Side-chain changes in a minibinder against flea mbf2

The binder covered an exposed strand edge on mbf2, a putative transcription activator from fleas (Pulicidae), along with the sheet face and loops beside it. The structures and outcomes described here were all computed, with nothing measured in an assay.

Target sequence: MKFYGLIFVLCFATFSTCSPVGKTNKAIEVKVFGSASEFFKKYPNAQPIEATHNDDGKAVFEYGARVNHDKLMASASDVYTAPSRQDAAIDFNYPGEAPYSITYAKFTVQQDSGVGKVYIVSGGEGQTSLNWAIVSEGIKEAQYTYDIYSIVYV

Starting binder, 67 residues: QVYLVSFTSTSDPGDEEITEEELDELLEQYFPEEERRRLRRRFRSFRRRMRGVPGMRGFRVTIQPNQ

Here is the predicted structure of the unmutated complex.
């Protein structure tokens, strides 16, 4: 008999809602910060990317450059919702897989108020992994996408 | 409650794709029907885009409530 039987009786009401739920992908890890201030306190040297396109509530950010024969390794479409306006600071980590090296990443941010910002935290072009963040201020809803491209260099 | 719902696809030939029925059952625990319809529509759009990309496999969903 495993302990989870006893925990079922005693702990079920307190722990069943604390973890991510559903089918998960280990390729990209996500952490939601309580505030933009909390994010910048942890990563004071995070580097901002300038948007390559910004058209009325949708901003596009590009990092690195496509090269011949690179390929799409990971893609996502995310929806952030909150019951009231608040800041969103979300950390993303694509660990990647050797021997692939990142060539290009594209991020989009569409939000219900203001303009979001994208930061590179670590890793990136020429590396296996990439850690980036999206910071949005005063929002109730946002939609994010990211596409990560890599190649095996000879 | 703050939620981040993530629809993800990778080049790894990983786990079996979630069905729309399975997705709706998962979403029912967290969202009212109107929001679920919007999320399902977004999932369909994402899935359609990824199916047009050679080598992209495995469609995964996570729901992350804020701590």
């Amino acid at each position: 008999m495993k302990f989870y039987g006893l925990i079922f009786v005693l702990c079920f009401a307190t722990f069943s809602t604390c973890s991510p739920v559903g089918k998960t992908n280990k390729a990209i890890e996500v952490k939601v910060f309580g505030s933009a201030s909390e994010f910048f306190k942890k990563y004071p040297n995070a580097q901002p990317i300038e948007a390559t396109h910004n058209d009325d509530g949708k901003a596009v950010f590009e990092y690195g450059a496509r090269v011949n024969h690179d390929k799409l390794m990971a893609s996502a479409s995310d929806v952030y919702t909150a019951p009231s306006r608040q800041d969103a600071a979300i950390d993303f980590n694509y660990p990647g897989e050797a021997p692939y090296s990142i060539t290009y990443a594209k991020f989009t941010v569409q939000q219900d108020s203001g303009v979001g910002k994208v930061y590179i935290v670590s890793g990136g072009e020429g590396q296996t992994s990439l850690n980036w963040a999206i910071v949005s201020e005063g929002i109730k809803e946002a939609q994010y996408t990211y596409d990560i491209y890599s190649i095996v260099y000879v | 409650q703050v939620y981040l719902v993530s629809f993800t696809s990778t080049s790894d030939p990983g786990d079996e794709e979630i069905t729309e029925e399975e997705l709706d059952e998962l979403l029912e625990q967290y969202f009212p029907e109107e929001e679920r319809r919007r999320l399902r529509r977004r999932f369909r759009s994402f899935r359609r885009r990824m199916r047009g990309v050679p080598g992209m496999r495995g469609f995964r969903v996570t729901i992350q409530p804020n701590q």

The binder's first strand paired with the target's through backbone hydrogen bonds to M73, S75, S77, V79 and T81, and its second helix lay across the adjoining sheet. Each mutant was compared with the parent sequence, meaning the best design up to that point. All changes were in the binder.

The first mutant was Q1P+Y3I+R42F. Q1 had grazed target T81 to P83, Y3 had paired with T81, and helix residue R42 had hydrogen-bonded to S77 and Q143 while resting on V79. The modelled interaction got weaker. P1 and I3 kept their predecessors' contacts, but F42 only lay against S77 and V79. A phenyl ring cannot replace arginine's hydrogen bonds, a plausible cause that this triple change did not isolate.

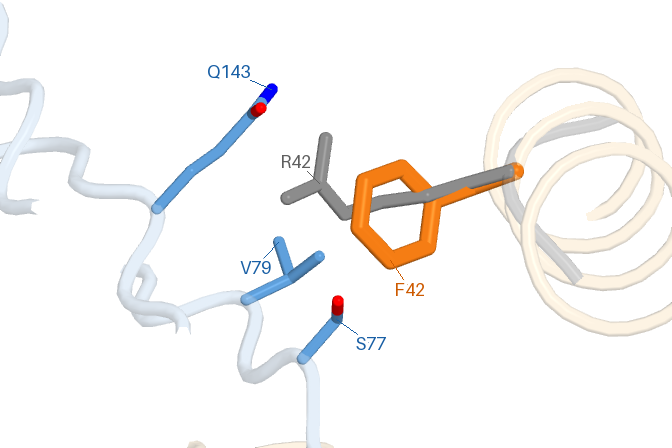
R42F near target S77, V79 and Q143, with the old side chain gray, the new one orange and target residues blue. Each close-up shows one of several predicted models, with close polar atoms joined by dashes; the description keeps to bonds found in a majority of the models.

F31I changed a loop residue that had brushed target T81. It ranked lower. I31 made no steady contact, and binder L4 lost target Y144, so the ring may have helped support the binder's strand.

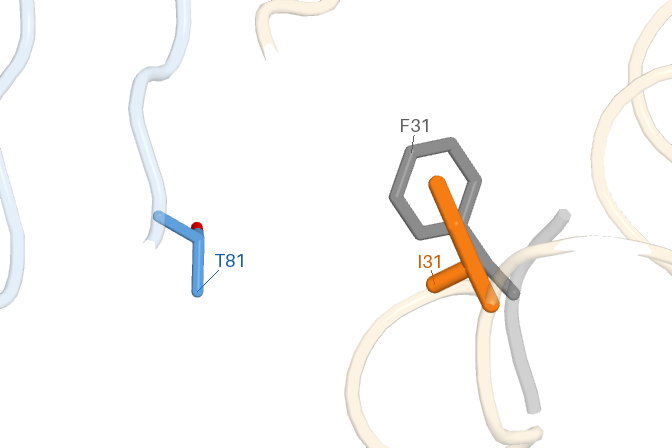
F31I beside target T81.

V2S altered the start of that strand, where valine had sat against target Y80 and A82. The modelled interaction got stronger, and this became the parent sequence. Serine kept both contacts and added a hydrogen bond to Y80, while the binder shifted and its N66 reached target V32. Either addition could have helped.

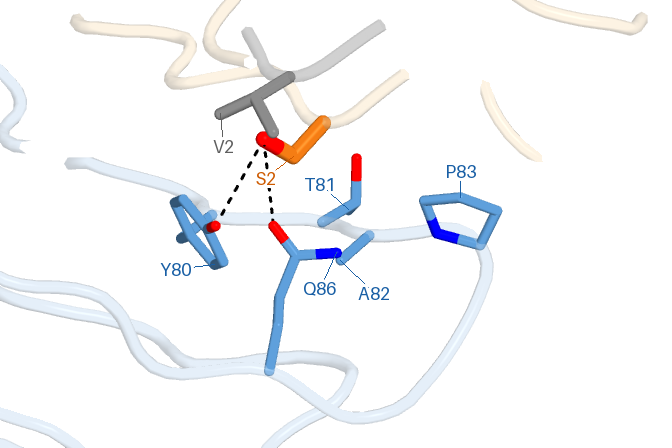
V2S with target Y80, A82 and neighbouring residues.

Next came D12W+Q29E+P65V. Loop residue D12 had formed a salt bridge with target K26 but also sat near the like-charged E97; the other two had no steady target contact. The combination was expected to enhance affinity and was carried forward. W12 hydrogen-bonded to the backbone of K26 and nestled against K26, Y94 and P95, while E29 and V65 stayed off the target. Covering those residues with a large ring and removing the charge repulsion probably outweighed the lost salt bridge and two contacts lost elsewhere, though W12 was never tested alone.

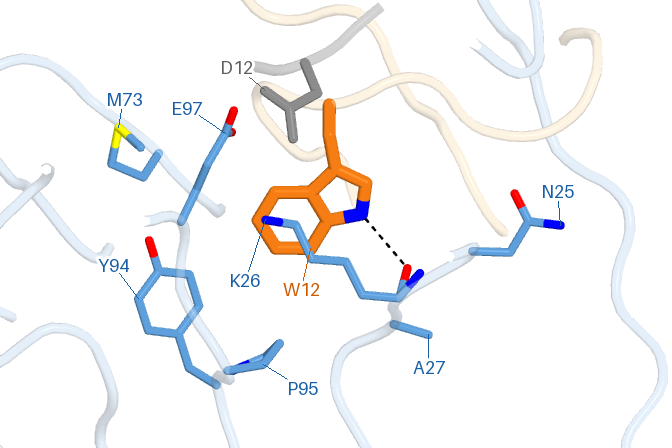
D12W among target K26, Y94, P95 and E97.

F46W enlarged a helix residue that had covered target S75, A76 and S77. The mutant ranked below the parent sequence. Tryptophan touched only S77, and in the shifted pose binder W12 lost its hydrogen bond to K26. The larger ring apparently fitted poorly over these small residues.

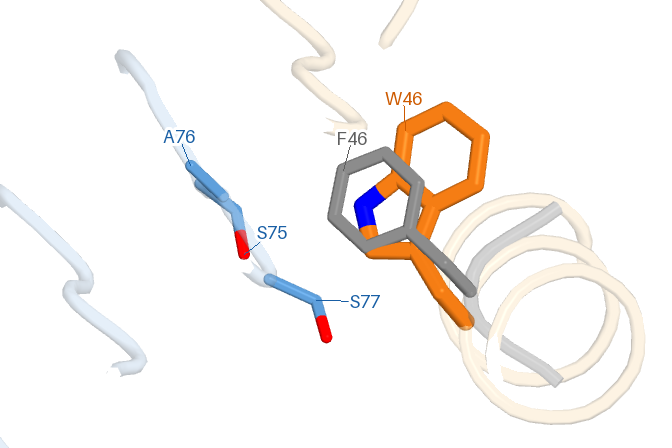
F46W over target S75, A76 and S77.

In S9F+S11D+E16D, the original serines had made backbone bonds to target S75 and M73, respectively, and E16 had no steady partner. The changes were expected to reduce affinity. Both backbone bonds survived, and D11 and D16 gained salt bridges to target K71 and K2, but the binder moved and its R49 lost a hydrogen bond to S75. The new charge pairs evidently did not make up for what was disturbed, perhaps by the bulk of F9.

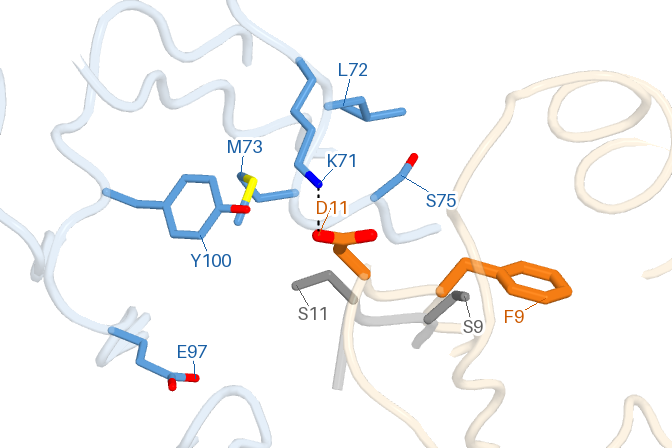
S11D and S9F near target K71, M73 and S75.

Y30I replaced a loop tyrosine with no steady target contact. The modelled interaction weakened. Isoleucine made no contact either, but the binder shifted and its W12 came off target P95, suggesting an indirect effect.

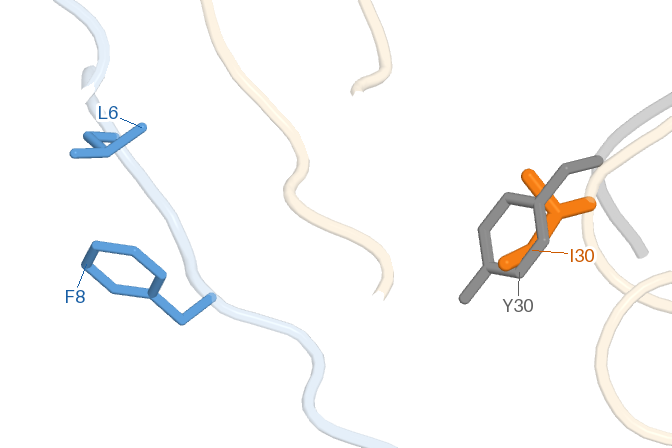
Y30I with target L6 and F8.

G14F+F46Y+R49K combined a change away from the interface with two on the helix. F46 had covered target S75 to S77, and R49 had hydrogen-bonded to S75 and formed a salt bridge with D147. This mutant ranked lower. F14 found no partner, and Y46 gained a bond to the S75 backbone, but K49 merely grazed D147; binder W12 and V53 also lost contacts. Lysine, shorter and with fewer donor groups, may have been unable to bridge both of arginine's partners.

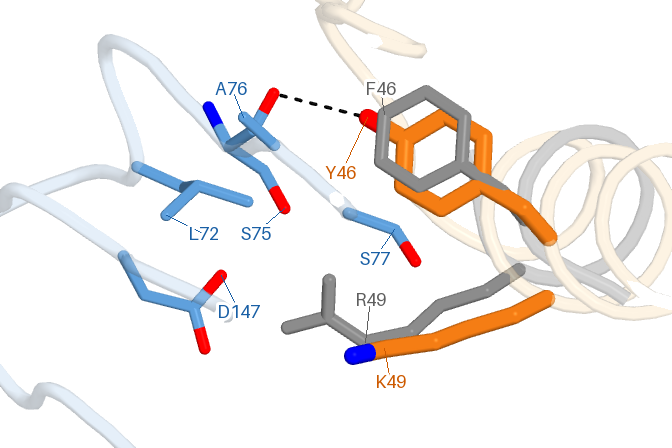
F46Y and R49K near target S75, S77 and D147.

Y30L returned to the tyrosine that lacked a steady target partner. It was expected to reduce affinity. Leucine just reached target F8, and binder W12 again lost P95. With two aliphatic replacements faring alike, tyrosine may have supported the binder's own structure, though the contacts did not show how.

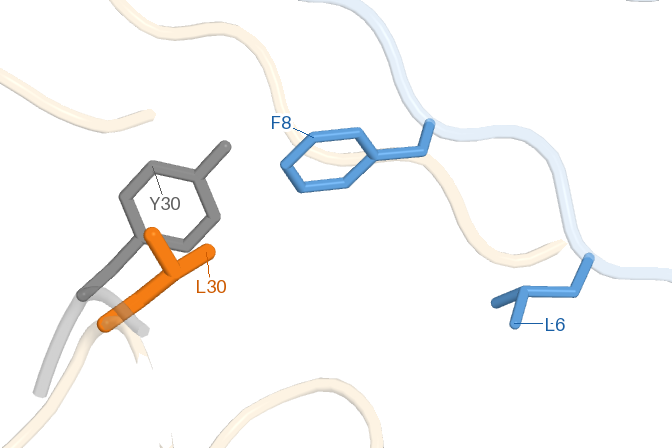
Y30L with target L6 and F8.

Q1G+D15W+I18R changed Q1, which had lightly touched target A82 and P83, and two loop residues without steady contacts. The modelled interaction got much weaker. G1 grazed P83, R18 stayed free, and W15 settled on target P20 and A27. Meanwhile binder W12 lost its K26 hydrogen bond and P95 contact and met M73, so the second tryptophan may have pulled the loop out of place.

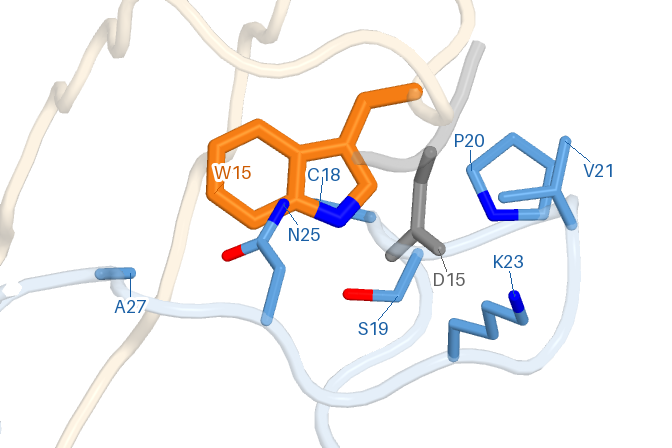
D15W near target P20 and A27.

V5I added a methyl group to a strand residue paired with target V79. The ranking was essentially unchanged, and the parent sequence stayed. I5 kept the backbone bond, as might be expected when one strand-favouring, branched side chain replaces another.

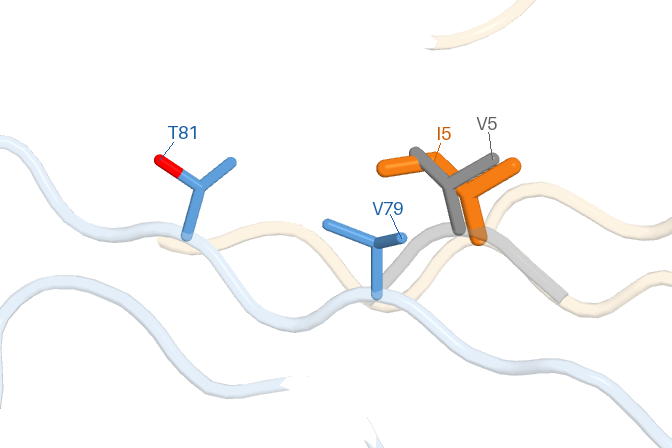
V5I beside target V79 and T81.

In D15Q+M56F+V65P, only M56 had touched the target steadily, at L72, M73 and A74. The mutant ranked far lower. F56 kept those three partners and Q15 and P65 had none, but the pose shifted, binder W12 left K26, and binder S11 stopped resting against M73. A rigid ring replacing flexible methionine may have crowded this end of the interface, although the proline restored in the second strand could also have contributed.

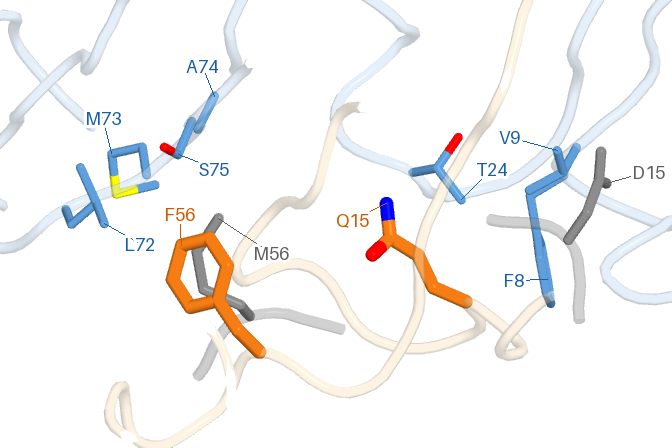
M56F and D15Q with target residues including L72, M73 and A74.

Y3F+E16D+V61T involved Y3, paired through its backbone with target T81, and two residues without steady contacts. Predicted affinity hardly moved, and the changes were not kept. F3 held the same pairing, which needs no hydroxyl, D16 grazed target Y4, and T61 stayed clear. Binder L4 lost Y144 and W12 lost P95, so those losses did not always carry a penalty, though here binder E35 also moved away from the like-charged target E141.

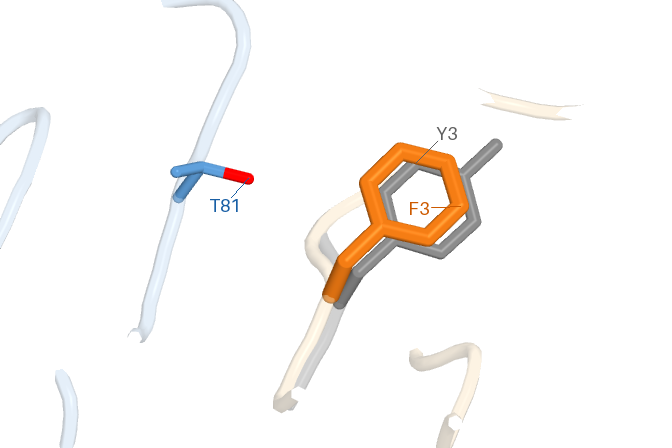
Y3F beside target T81.

F7E+D15L+L39G changed F7, paired with target S77, the uninvolved D15, and L39, which had rested on target V79. It was expected to reduce affinity sharply. The binder could not be placed reliably, so no new contacts could be read. Putting a charge in the pairing strand and a glycine in the helix might have undermined the fold itself.

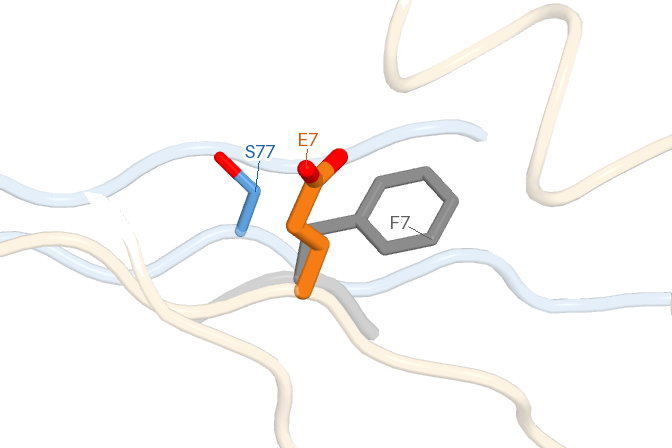
F7E with target S77.

S2V+T8V+F59P restored valine where serine now lay against target Y80 and A82, replaced T8, which had touched A76, and changed F59, which had no steady contact. It ranked about level with the parent sequence, which was retained. V2 and V8 kept those partners, and P59 had none. Binder W12 traded its K26 hydrogen bond for contacts with A27 and G96. Serine's Y80 hydrogen bond was already absent from the parent sequence, so its earlier advantage may have depended on the pose.

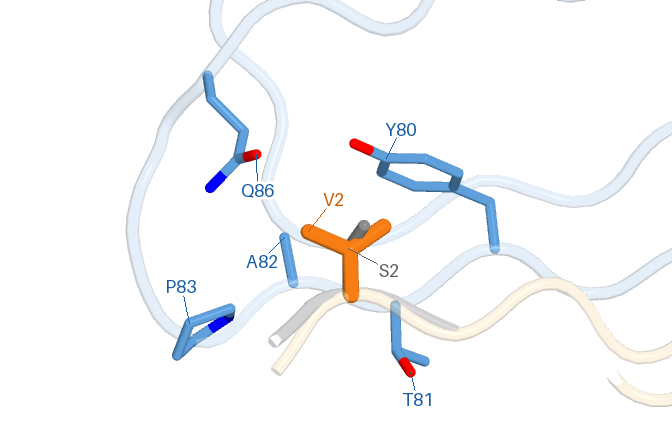
S2V with target Y80, A82 and neighbouring residues.

R38H changed a helix arginine that had formed a salt bridge with target E141. The modelled interaction was about as strong as before, and the change was not adopted. Histidine lost the bridge and only brushed Q143, suggesting that this charge pair contributed little.

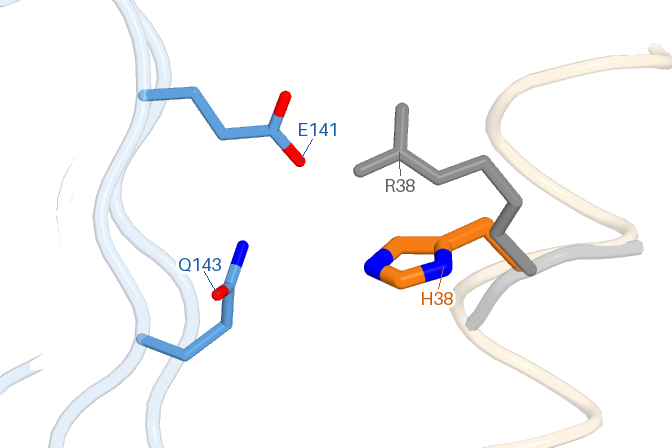
R38H near target E141 and Q143.

The best design was therefore the fourth mutant, carrying V2S+D12W+Q29E+P65V. It ranked far higher than the starting binder and had a confidently predicted interface.

Final binder: QSYLVSFTSTSWPGDEEITEEELDELLEEYFPEEERRRLRRRFRSFRRRMRGVPGMRGFRVTIQVNQ

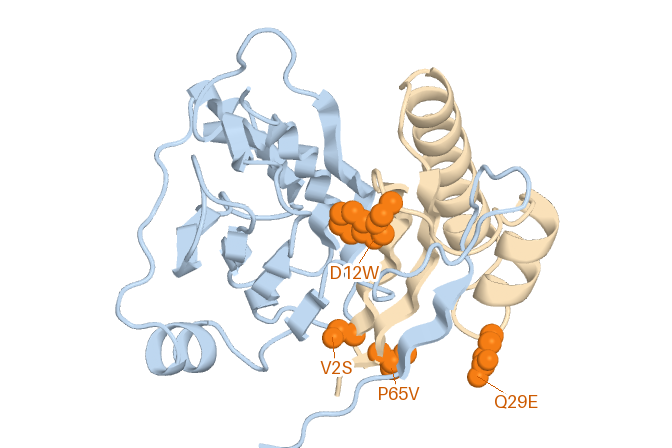
The final complex, with the target pale blue, the binder pale orange and the changed side chains as orange spheres.

Overall, the predictions favoured a binder strand paired through positions 3, 5, 7, 9 and 11 with the target's edge from T81 to M73, with hydrophobic L4 against target Y80, I90 and Y144. Conservative changes at 3 and 5 were tolerated, and serine at 2 helped in one setting. The preferred loop had tryptophan at 12 against target K26, Y94 and P95. The preferred helix had phenylalanine at 46 over target S75 to S77 and arginines at 42 and 49 reaching S77, Q143, S75 and D147, whereas arginine at 38 was dispensable.

The clearest things to avoid were tryptophan at 46 and aliphatic replacements for Y30 or F31. Evidence from combined changes also argued, less directly, for keeping F7, L39 and M56 and against adding bulk at 9 or 15. New salt bridges or hydrophobic contacts did not raise predicted affinity in mutants that also unsettled the existing interface.